Antibody variants against a Leptospira anti-sigma factor antagonist

An isoleucine near the end of a helix stood out in this site on the Leptospira anti-sigma factor antagonist, because both chains of the starting antibody Fv converged on it.

The target sequence was: MSGKERVVISLNYEVLNGDHENLRAFLNSHLEGSPSLVVLDLQEVQVLTSIALGALVAFANRLRSQGTRLETVNVSPKLLEIIKIVSLDQTLGIR

The starting antibody was: VH: EVQLVQSGAEVKKPGESLKISCKGSGYTFAYYSIGWVRQMPGKGLEWMGIIYLLSSNIRYSPSFQGQVTISADKSISTAYLQWSSLKASDTAMYYCARIDAGRRGLFAFDYWGQGTLVTVSS VL: QSVLTQPPSVSGAPGQRVTISCTGSSSNTESFFDVHWYQQLPGTAPKLLIYGDDERPSGVPDRFSGSKSGTSASLAITGLQSEDEADYYCQSLLSRSGVRVFGGGTKLTVL

Folding the sequences together gives this model.
Amino acid sequence: MSGKERVVISLNYEVLNGDHENLRAFLNSHLEGSPSLVVLDLQEVQVLTSIALGALVAFANRLRSQGTRLETVNVSPKLLEIIKIVSLDQTLGIR
Amino acid sequence: EVQLVQSGAEVKKPGESLKISCKGSGYTFAYYSIGWVRQMPGKGLEWMGIIYLLSSNIRYSPSFQGQVTISADKSISTAYLQWSSLKASDTAMYYCARIDAGRRGLFAFDYWGQGTLVTVSS
Amino acid sequence: QSVLTQPPSVSGAPGQRVTISCTGSSSNTESFFDVHWYQQLPGTAPKLLIYGDDERPSGVPDRFSGSKSGTSASLAITGLQSEDEADYYCQSLLSRSGVRVFGGGTKLTVL
């Protein structure tokens, strides 16, 4: 009955441009196996709205409170600059 | 409707302290950022600094670092700009403005407060 | 030293087209993001006019347009009206430092 050690969540604009509650539910559905590591994959994403960023930060904070590690990968150079400017690179576990 | 409402005009003497406010409504305050902009009489717009509410991080313009303090209270959707000791050269209009950190690399000031006139004279 | 340079003033007659330039200069270690434009009518707060080089917010007439080529951005106003008499500012963000820069402003006079 052990959960997955590692879960990858691939984000795209269909889920990111949906409403905040749908995005939150999508993210949380990946936690059923009680993973020790969650990886957010932003390969398909060049732009995030403040609403989407807020949902990702809330998710990151939930993982931190549960002792679950978070990494975010495949962040485009322009989006990485934006994330660093708003000082969310550590919060989102940018690799 | 998005609104930013600033505290009223202030008349102060040099050496006095001051804290002015900017209250946001009509949106999720903690998801956006609040920047402060100075406009001295007859002059252009000058960026003073910003508070990124998602991270609680504060960034100042090099020209204003150490001159003012930016803060916020998320529980009442309010940002603040504060001086410990005003100078006559602080006489200006002060605006708060909201920043959306998102779409297409957009960092525009999309909504502005009405301004707070601060007059510092002996 | 990173700056956005605007002409101090421009003028035009009603019905004419005017342009306002905004030319960026920055270090070779960072660049400006997209250029935004603000209109400040006399005695009022600034208002976002153009964002992301060329996008108009809801409620801004299509006679206002923006463009960018290289380090130079331009605001164009067609069908000039007396109520367009205002100060216009360009603004951008430096990519690494996160420092925001306003241009010096351009006073538009309608003749």

All structures and outcomes here came from computational prediction, and none was measured in an experiment. HC and LC mark the antibody's heavy and light chains, each numbered sequentially.

That isoleucine, target Ile85, lay against HC Phe107, LC Phe33 and LC Leu93, while its backbone took a hydrogen bond from HC Arg59. The second HC binding loop covered neighbouring target residues Val86, Ser87 and Leu88, and HC Tyr31 reached target His20. Each mutant was compared with the template, meaning the best design up to that point.

The first mutant changed HC Arg59 to Tyr, and it ranked worse. Arginine had hydrogen bonded to the backbone of target Ile85, a link that a rigid tyrosine may have been unable to reproduce. The mutant could not be placed reliably on the target, so its own contacts were unknown.

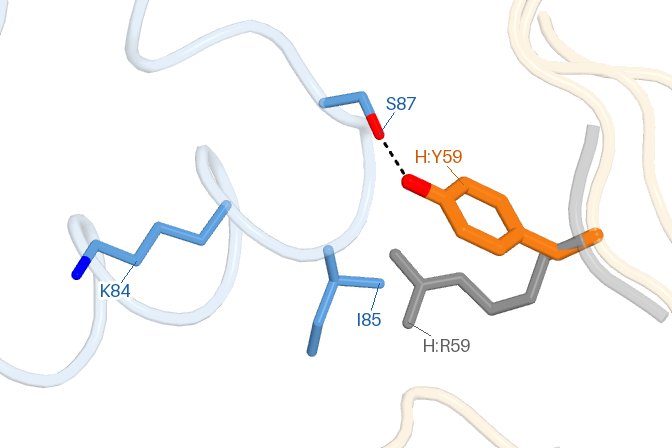
HC Arg59 to Tyr near target Lys84, Ile85 and Ser87, with the old side chain gray, the new one orange and the target blue. In every panel, a dashed line is a polar contact in that particular model; the text counts only contacts that most of the models share.

Pairing HC Asp100 to Ser with LC Gly98 to Arg also ranked worse. The aspartate had only grazed target Ser50, as the glycine had target Ile85. A bulky positive side chain may have suited that hydrophobic spot poorly, but the complex was uncertain and neither change was tested alone.

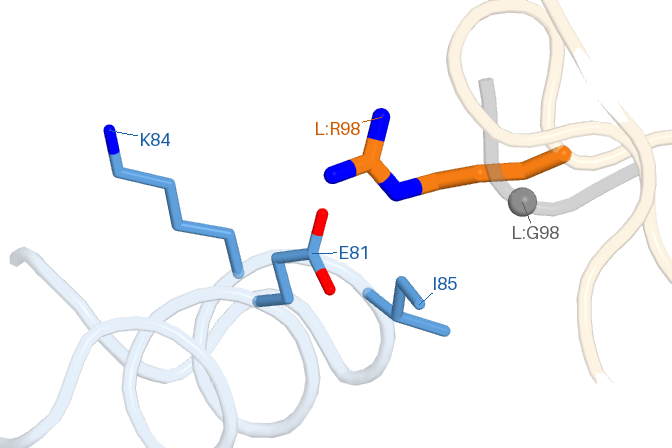
LC Gly98 to Arg beside target Glu81, Lys84 and Ile85.

Next came HC Tyr52 to Pro with LC Leu94 to Tyr, which ranked worse. The HC tyrosine had rested against target Val86, whereas the leucine had hardly reached target Ile85. No dependable arrangement emerged, though proline plausibly removed useful packing and constrained the loop.

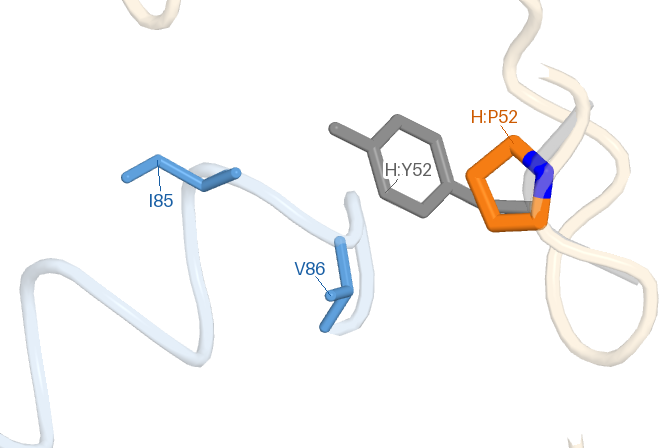
HC Tyr52 to Pro, overlaid on the template's pose, with target Ile85 and Val86.

With HC Leu54 to Phe and HC Asp100 to Thr, the design ranked worse. Leucine had nestled among target Leu53, Gly54 and Leu88, while the aspartate had skimmed target Ser50. An aromatic ring may have fitted the leucine's space badly, although an unsettled pose and the accompanying change left that open.

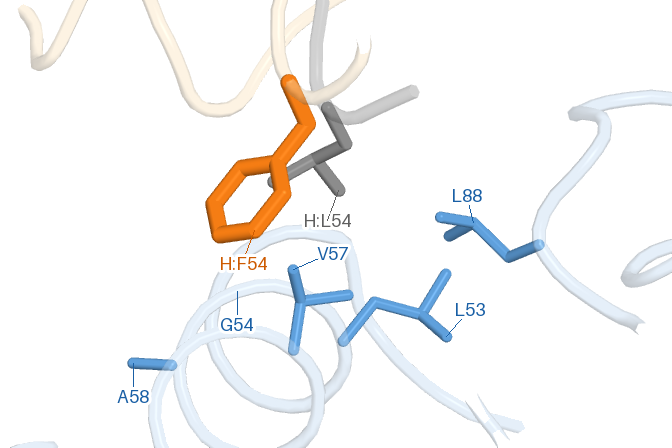
HC Leu54 to Phe, overlaid on the template's pose, among target Leu53, Gly54, Val57 and Leu88.

A mutant combining HC Tyr31 to Glu and HC Tyr52 to Val ranked worse. The first tyrosine had hydrogen bonded to target His20 and covered Gly54, and the second had met target Val86. Losing both rings probably reduced the buried surface, but the new geometry was too doubtful to read.

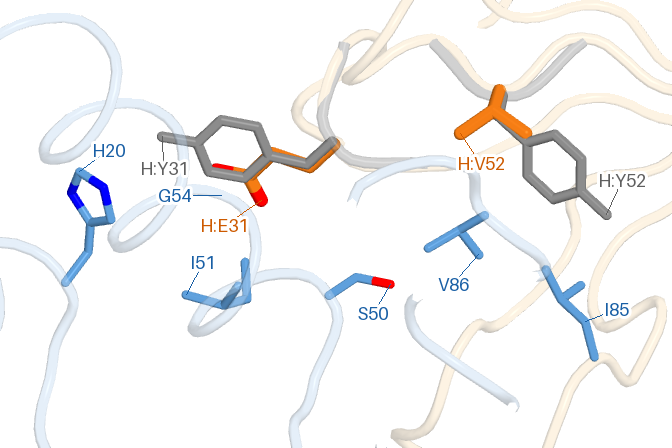
HC Tyr31 to Glu and HC Tyr52 to Val, overlaid on the template's pose, with target His20, Gly54 and Val86.

Changing HC Gly102 to His and LC Ser95 to Met gave a worse ranking. Both small residues had made only glancing contact, the glycine with target Leu48 and Thr49, the serine with target Glu81 and Ile85. Without a trustworthy pose for the mutant, the contacts offered no explanation.

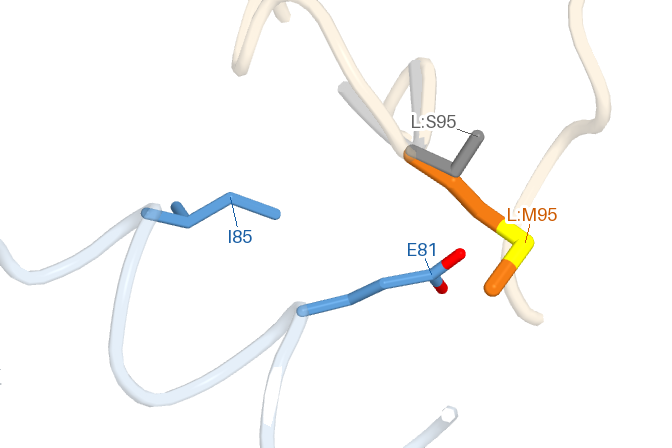
LC Ser95 to Met, overlaid on the template's pose, near target Glu81 and Ile85.

Then came HC Asn57 to Phe with HC Arg104 to Ile, which ranked far better. Phenylalanine gave up the hydrogen bond to target Ser87 but still lay against it. The arginine had found no steady partner, whereas isoleucine settled against target Gln46, Val47, Lys78, Leu79 and Ile82. Elsewhere, HC Phe107 lost target Val86 and LC Phe33 lost target Ile82.

Covering that partly hydrophobic patch with a branched, nonpolar side chain was a plausible source of the gain, but the credit belonged to the pair. This mutant became the template.

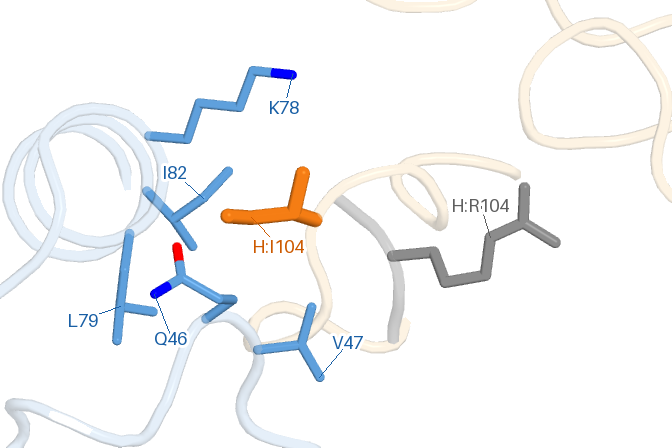
HC Arg104 to Ile among target Gln46, Val47, Lys78, Leu79 and Ile82.

HC Ser55 to Lys together with HC Arg59 to Ile ranked worse. Lysine hydrogen bonded to the target backbone at Ser87, where serine had used Val86, and isoleucine could not replace arginine's bond to the backbone of target Ile85. The antibody shifted, and HC Ile104 left target Lys78. The original backbone bonds may therefore have helped hold it in register.

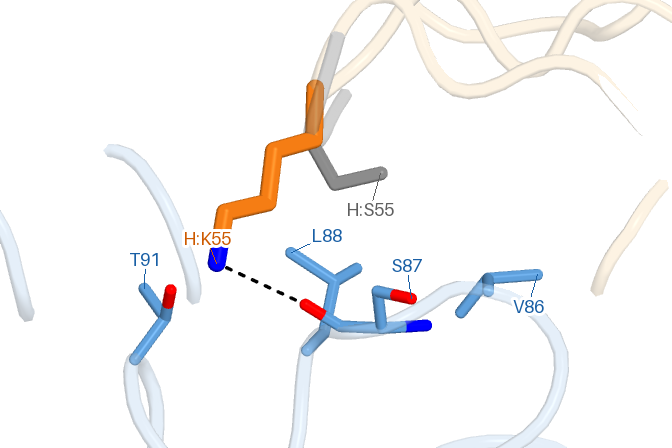
HC Ser55 to Lys beside target Val86, Ser87 and Leu88.

The mutant carrying HC Leu54 to Gly and LC Leu93 to Phe ranked far worse. Glycine removed the side chain that had met target Leu53, Gly54 and Leu88, while phenylalanine enlarged one that by now only brushed target Ile85. Lost packing, a looser loop or crowding could each have contributed, and no reliable complex distinguished them.

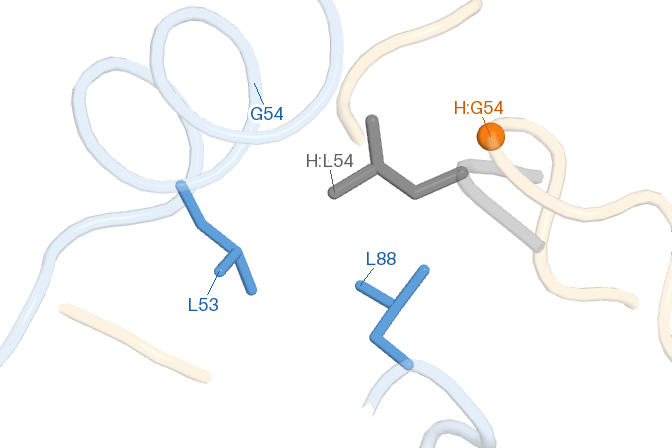
HC Leu54 to Gly, overlaid on the template's pose, with target Leu53, Gly54 and Leu88.

On its own, LC Gly98 to Ala ranked about the same. The added methyl group turned a faint touch on target Ile85 into packing, and HC Phe107 also gained contact there. The closer fit evidently counted for little, and the change was not kept.

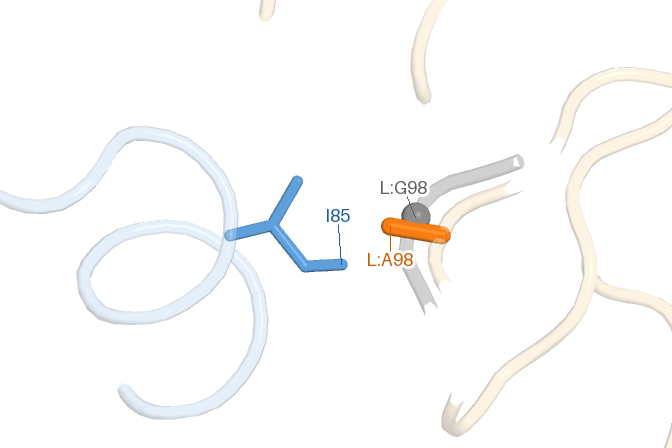
LC Gly98 to Ala next to target Ile85.

Changing HC Tyr31 to Asp ranked worse. In this template, the tyrosine had hydrogen bonded to target His20, bonded through its backbone to Ser50, and leaned on Ile51 and Gly54. Aspartate merely skimmed target Ser50 and Gly54, and seemed too short and polar to span that surface. HC Phe107 regained target Val86 without rescuing the ranking.

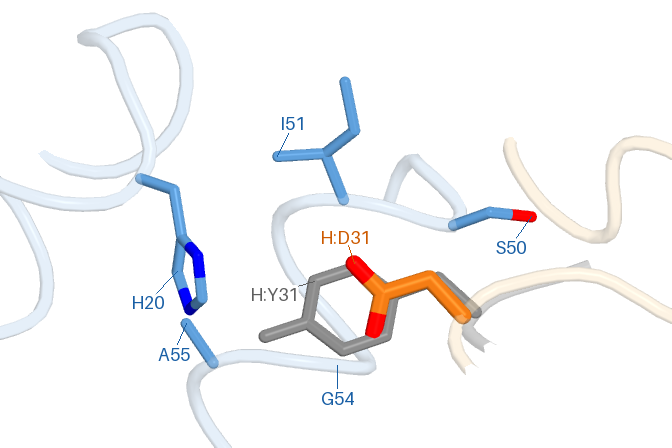
HC Tyr31 to Asp with target His20, Ser50, Ile51 and Gly54.

Changing HC Asp100 to Asn ranked better. The template's aspartate had hydrogen bonded to the side chain and backbone of target Ser50, which asparagine scarcely met. However, HC Arg103 now reached target Val47, and HC Ile104 traded target Lys78 for packing and a backbone-to-backbone hydrogen bond with Leu48.

A neutral residue of similar shape may have let the loop settle differently. Serine and threonine had also removed the charge, but in paired mutants of the starting design, so they gave no clean comparison. Asparagine was carried forward.

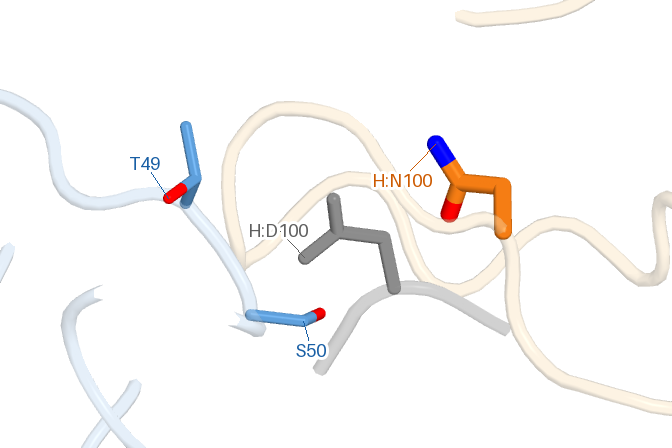
HC Asp100 to Asn beside target Thr49 and Ser50.

LC Gly98 to Ala combined with LC Arg100 to His ranked far better. Alanine again pressed against target Ile85, while neither arginine nor histidine held a steady target contact, so the contacts did not explain the size of the gain. Since alanine alone had made little difference on the previous template, an indirect effect of histidine or cooperation among the changes was possible. Both entered the template.

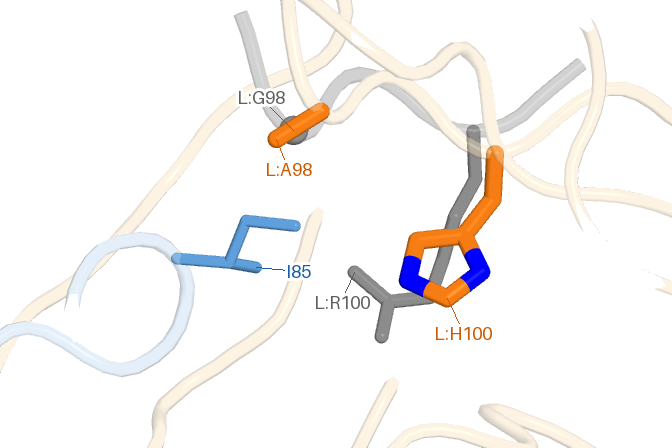
LC Gly98 to Ala and LC Arg100 to His with target Ile85.

With HC Tyr31 to Leu and HC Gly105 to Ile, the design ranked worse. Leucine kept target Ile51 but lost His20 and Gly54, and isoleucine found no lasting partner where glycine had grazed target Ile82. HC Tyr32 also lost target Ile51, HC Leu54 lost target Val57, and HC Ile104 lost its backbone bond to target Leu48. Either the missing tyrosine or added bulk in the third HC loop could have been responsible.

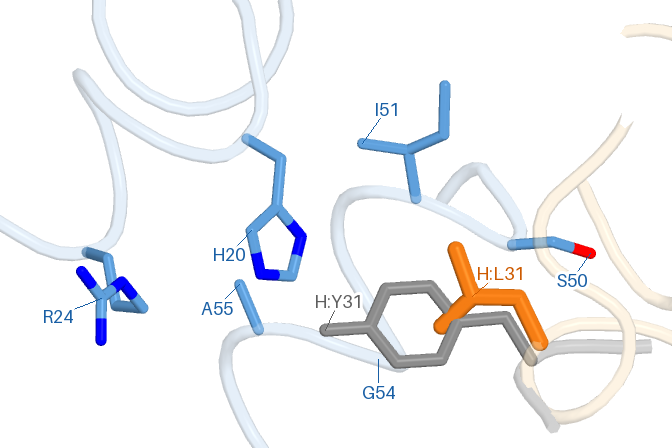
HC Tyr31 to Leu near target His20, Ser50, Ile51 and Gly54.

The single change of HC Ser55 to Trp ranked far worse. Tryptophan kept the hydrogen bond to the backbone of target Val86 and lay against Leu53, Val57, Val86 and Leu88, while LC Phe33 regained target Ile82. Yet HC Tyr31, Tyr32 and Leu54 lost their packing with target Gly54, Ser50 and Leu53, respectively. The large ring apparently made its contacts at the expense of other residues.

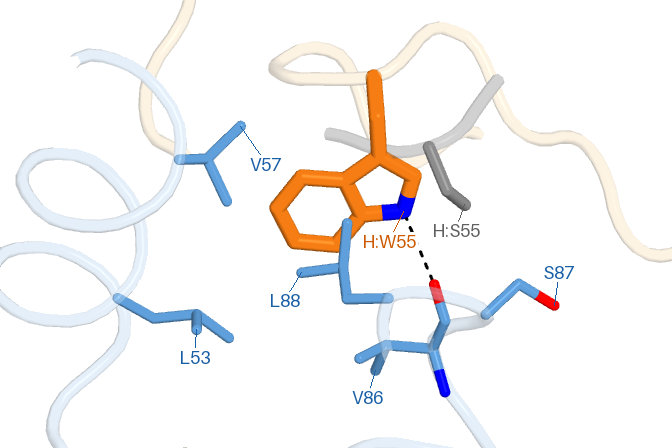
HC Ser55 to Trp among target Leu53, Val57, Val86, Ser87 and Leu88.

The best design overall carried HC Asn57 to Phe, HC Asp100 to Asn, HC Arg104 to Ile, LC Gly98 to Ala and LC Arg100 to His. It ranked far better than the start, and its interface was predicted with confidence.

Its sequence was: VH: EVQLVQSGAEVKKPGESLKISCKGSGYTFAYYSIGWVRQMPGKGLEWMGIIYLLSSFIRYSPSFQGQVTISADKSISTAYLQWSSLKASDTAMYYCARINAGRIGLFAFDYWGQGTLVTVSS VL: QSVLTQPPSVSGAPGQRVTISCTGSSSNTESFFDVHWYQQLPGTAPKLLIYGDDERPSGVPDRFSGSKSGTSASLAITGLQSEDEADYYCQSLLSRSAVHVFGGGTKLTVL

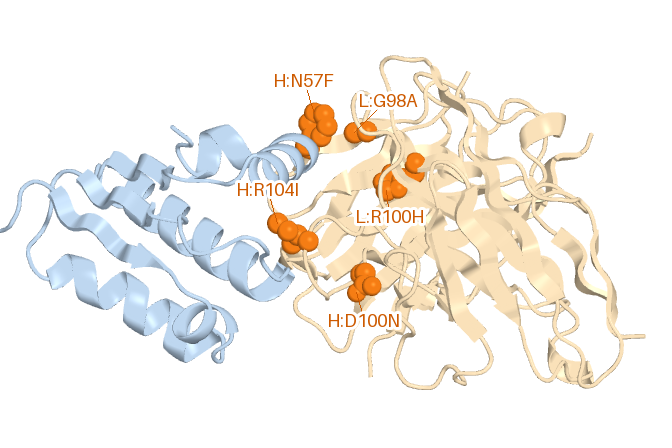
The final complex, with the target pale blue, the antibody pale orange and the side chains that differ from the start as orange spheres.

What the predictions favored against this target was well-fitted hydrophobic packing, supported by hydrogen bonds to its backbone. HC Ile104 covered target Leu48, Leu53, Leu79 and Ile82, and HC Leu54 supplied a medium-sized aliphatic side chain over target Gly54. Nonpolar HC Phe107, LC Phe33, LC Leu93 and LC Ala98 surrounded target Ile85, while aromatic HC Tyr52 and Phe57 met target Val86 and Ser87.

On the polar side, they favored a tyrosine at HC 31 to reach target His20, a small serine at HC 55 and a long arginine at HC 59 to bond with the target backbone, and asparagine over aspartate at HC 100. They argued against bulk at HC 55 and shorter side chains at HC 31 and, less certainly because the changes came in pairs, against replacing HC Tyr52 or Leu54.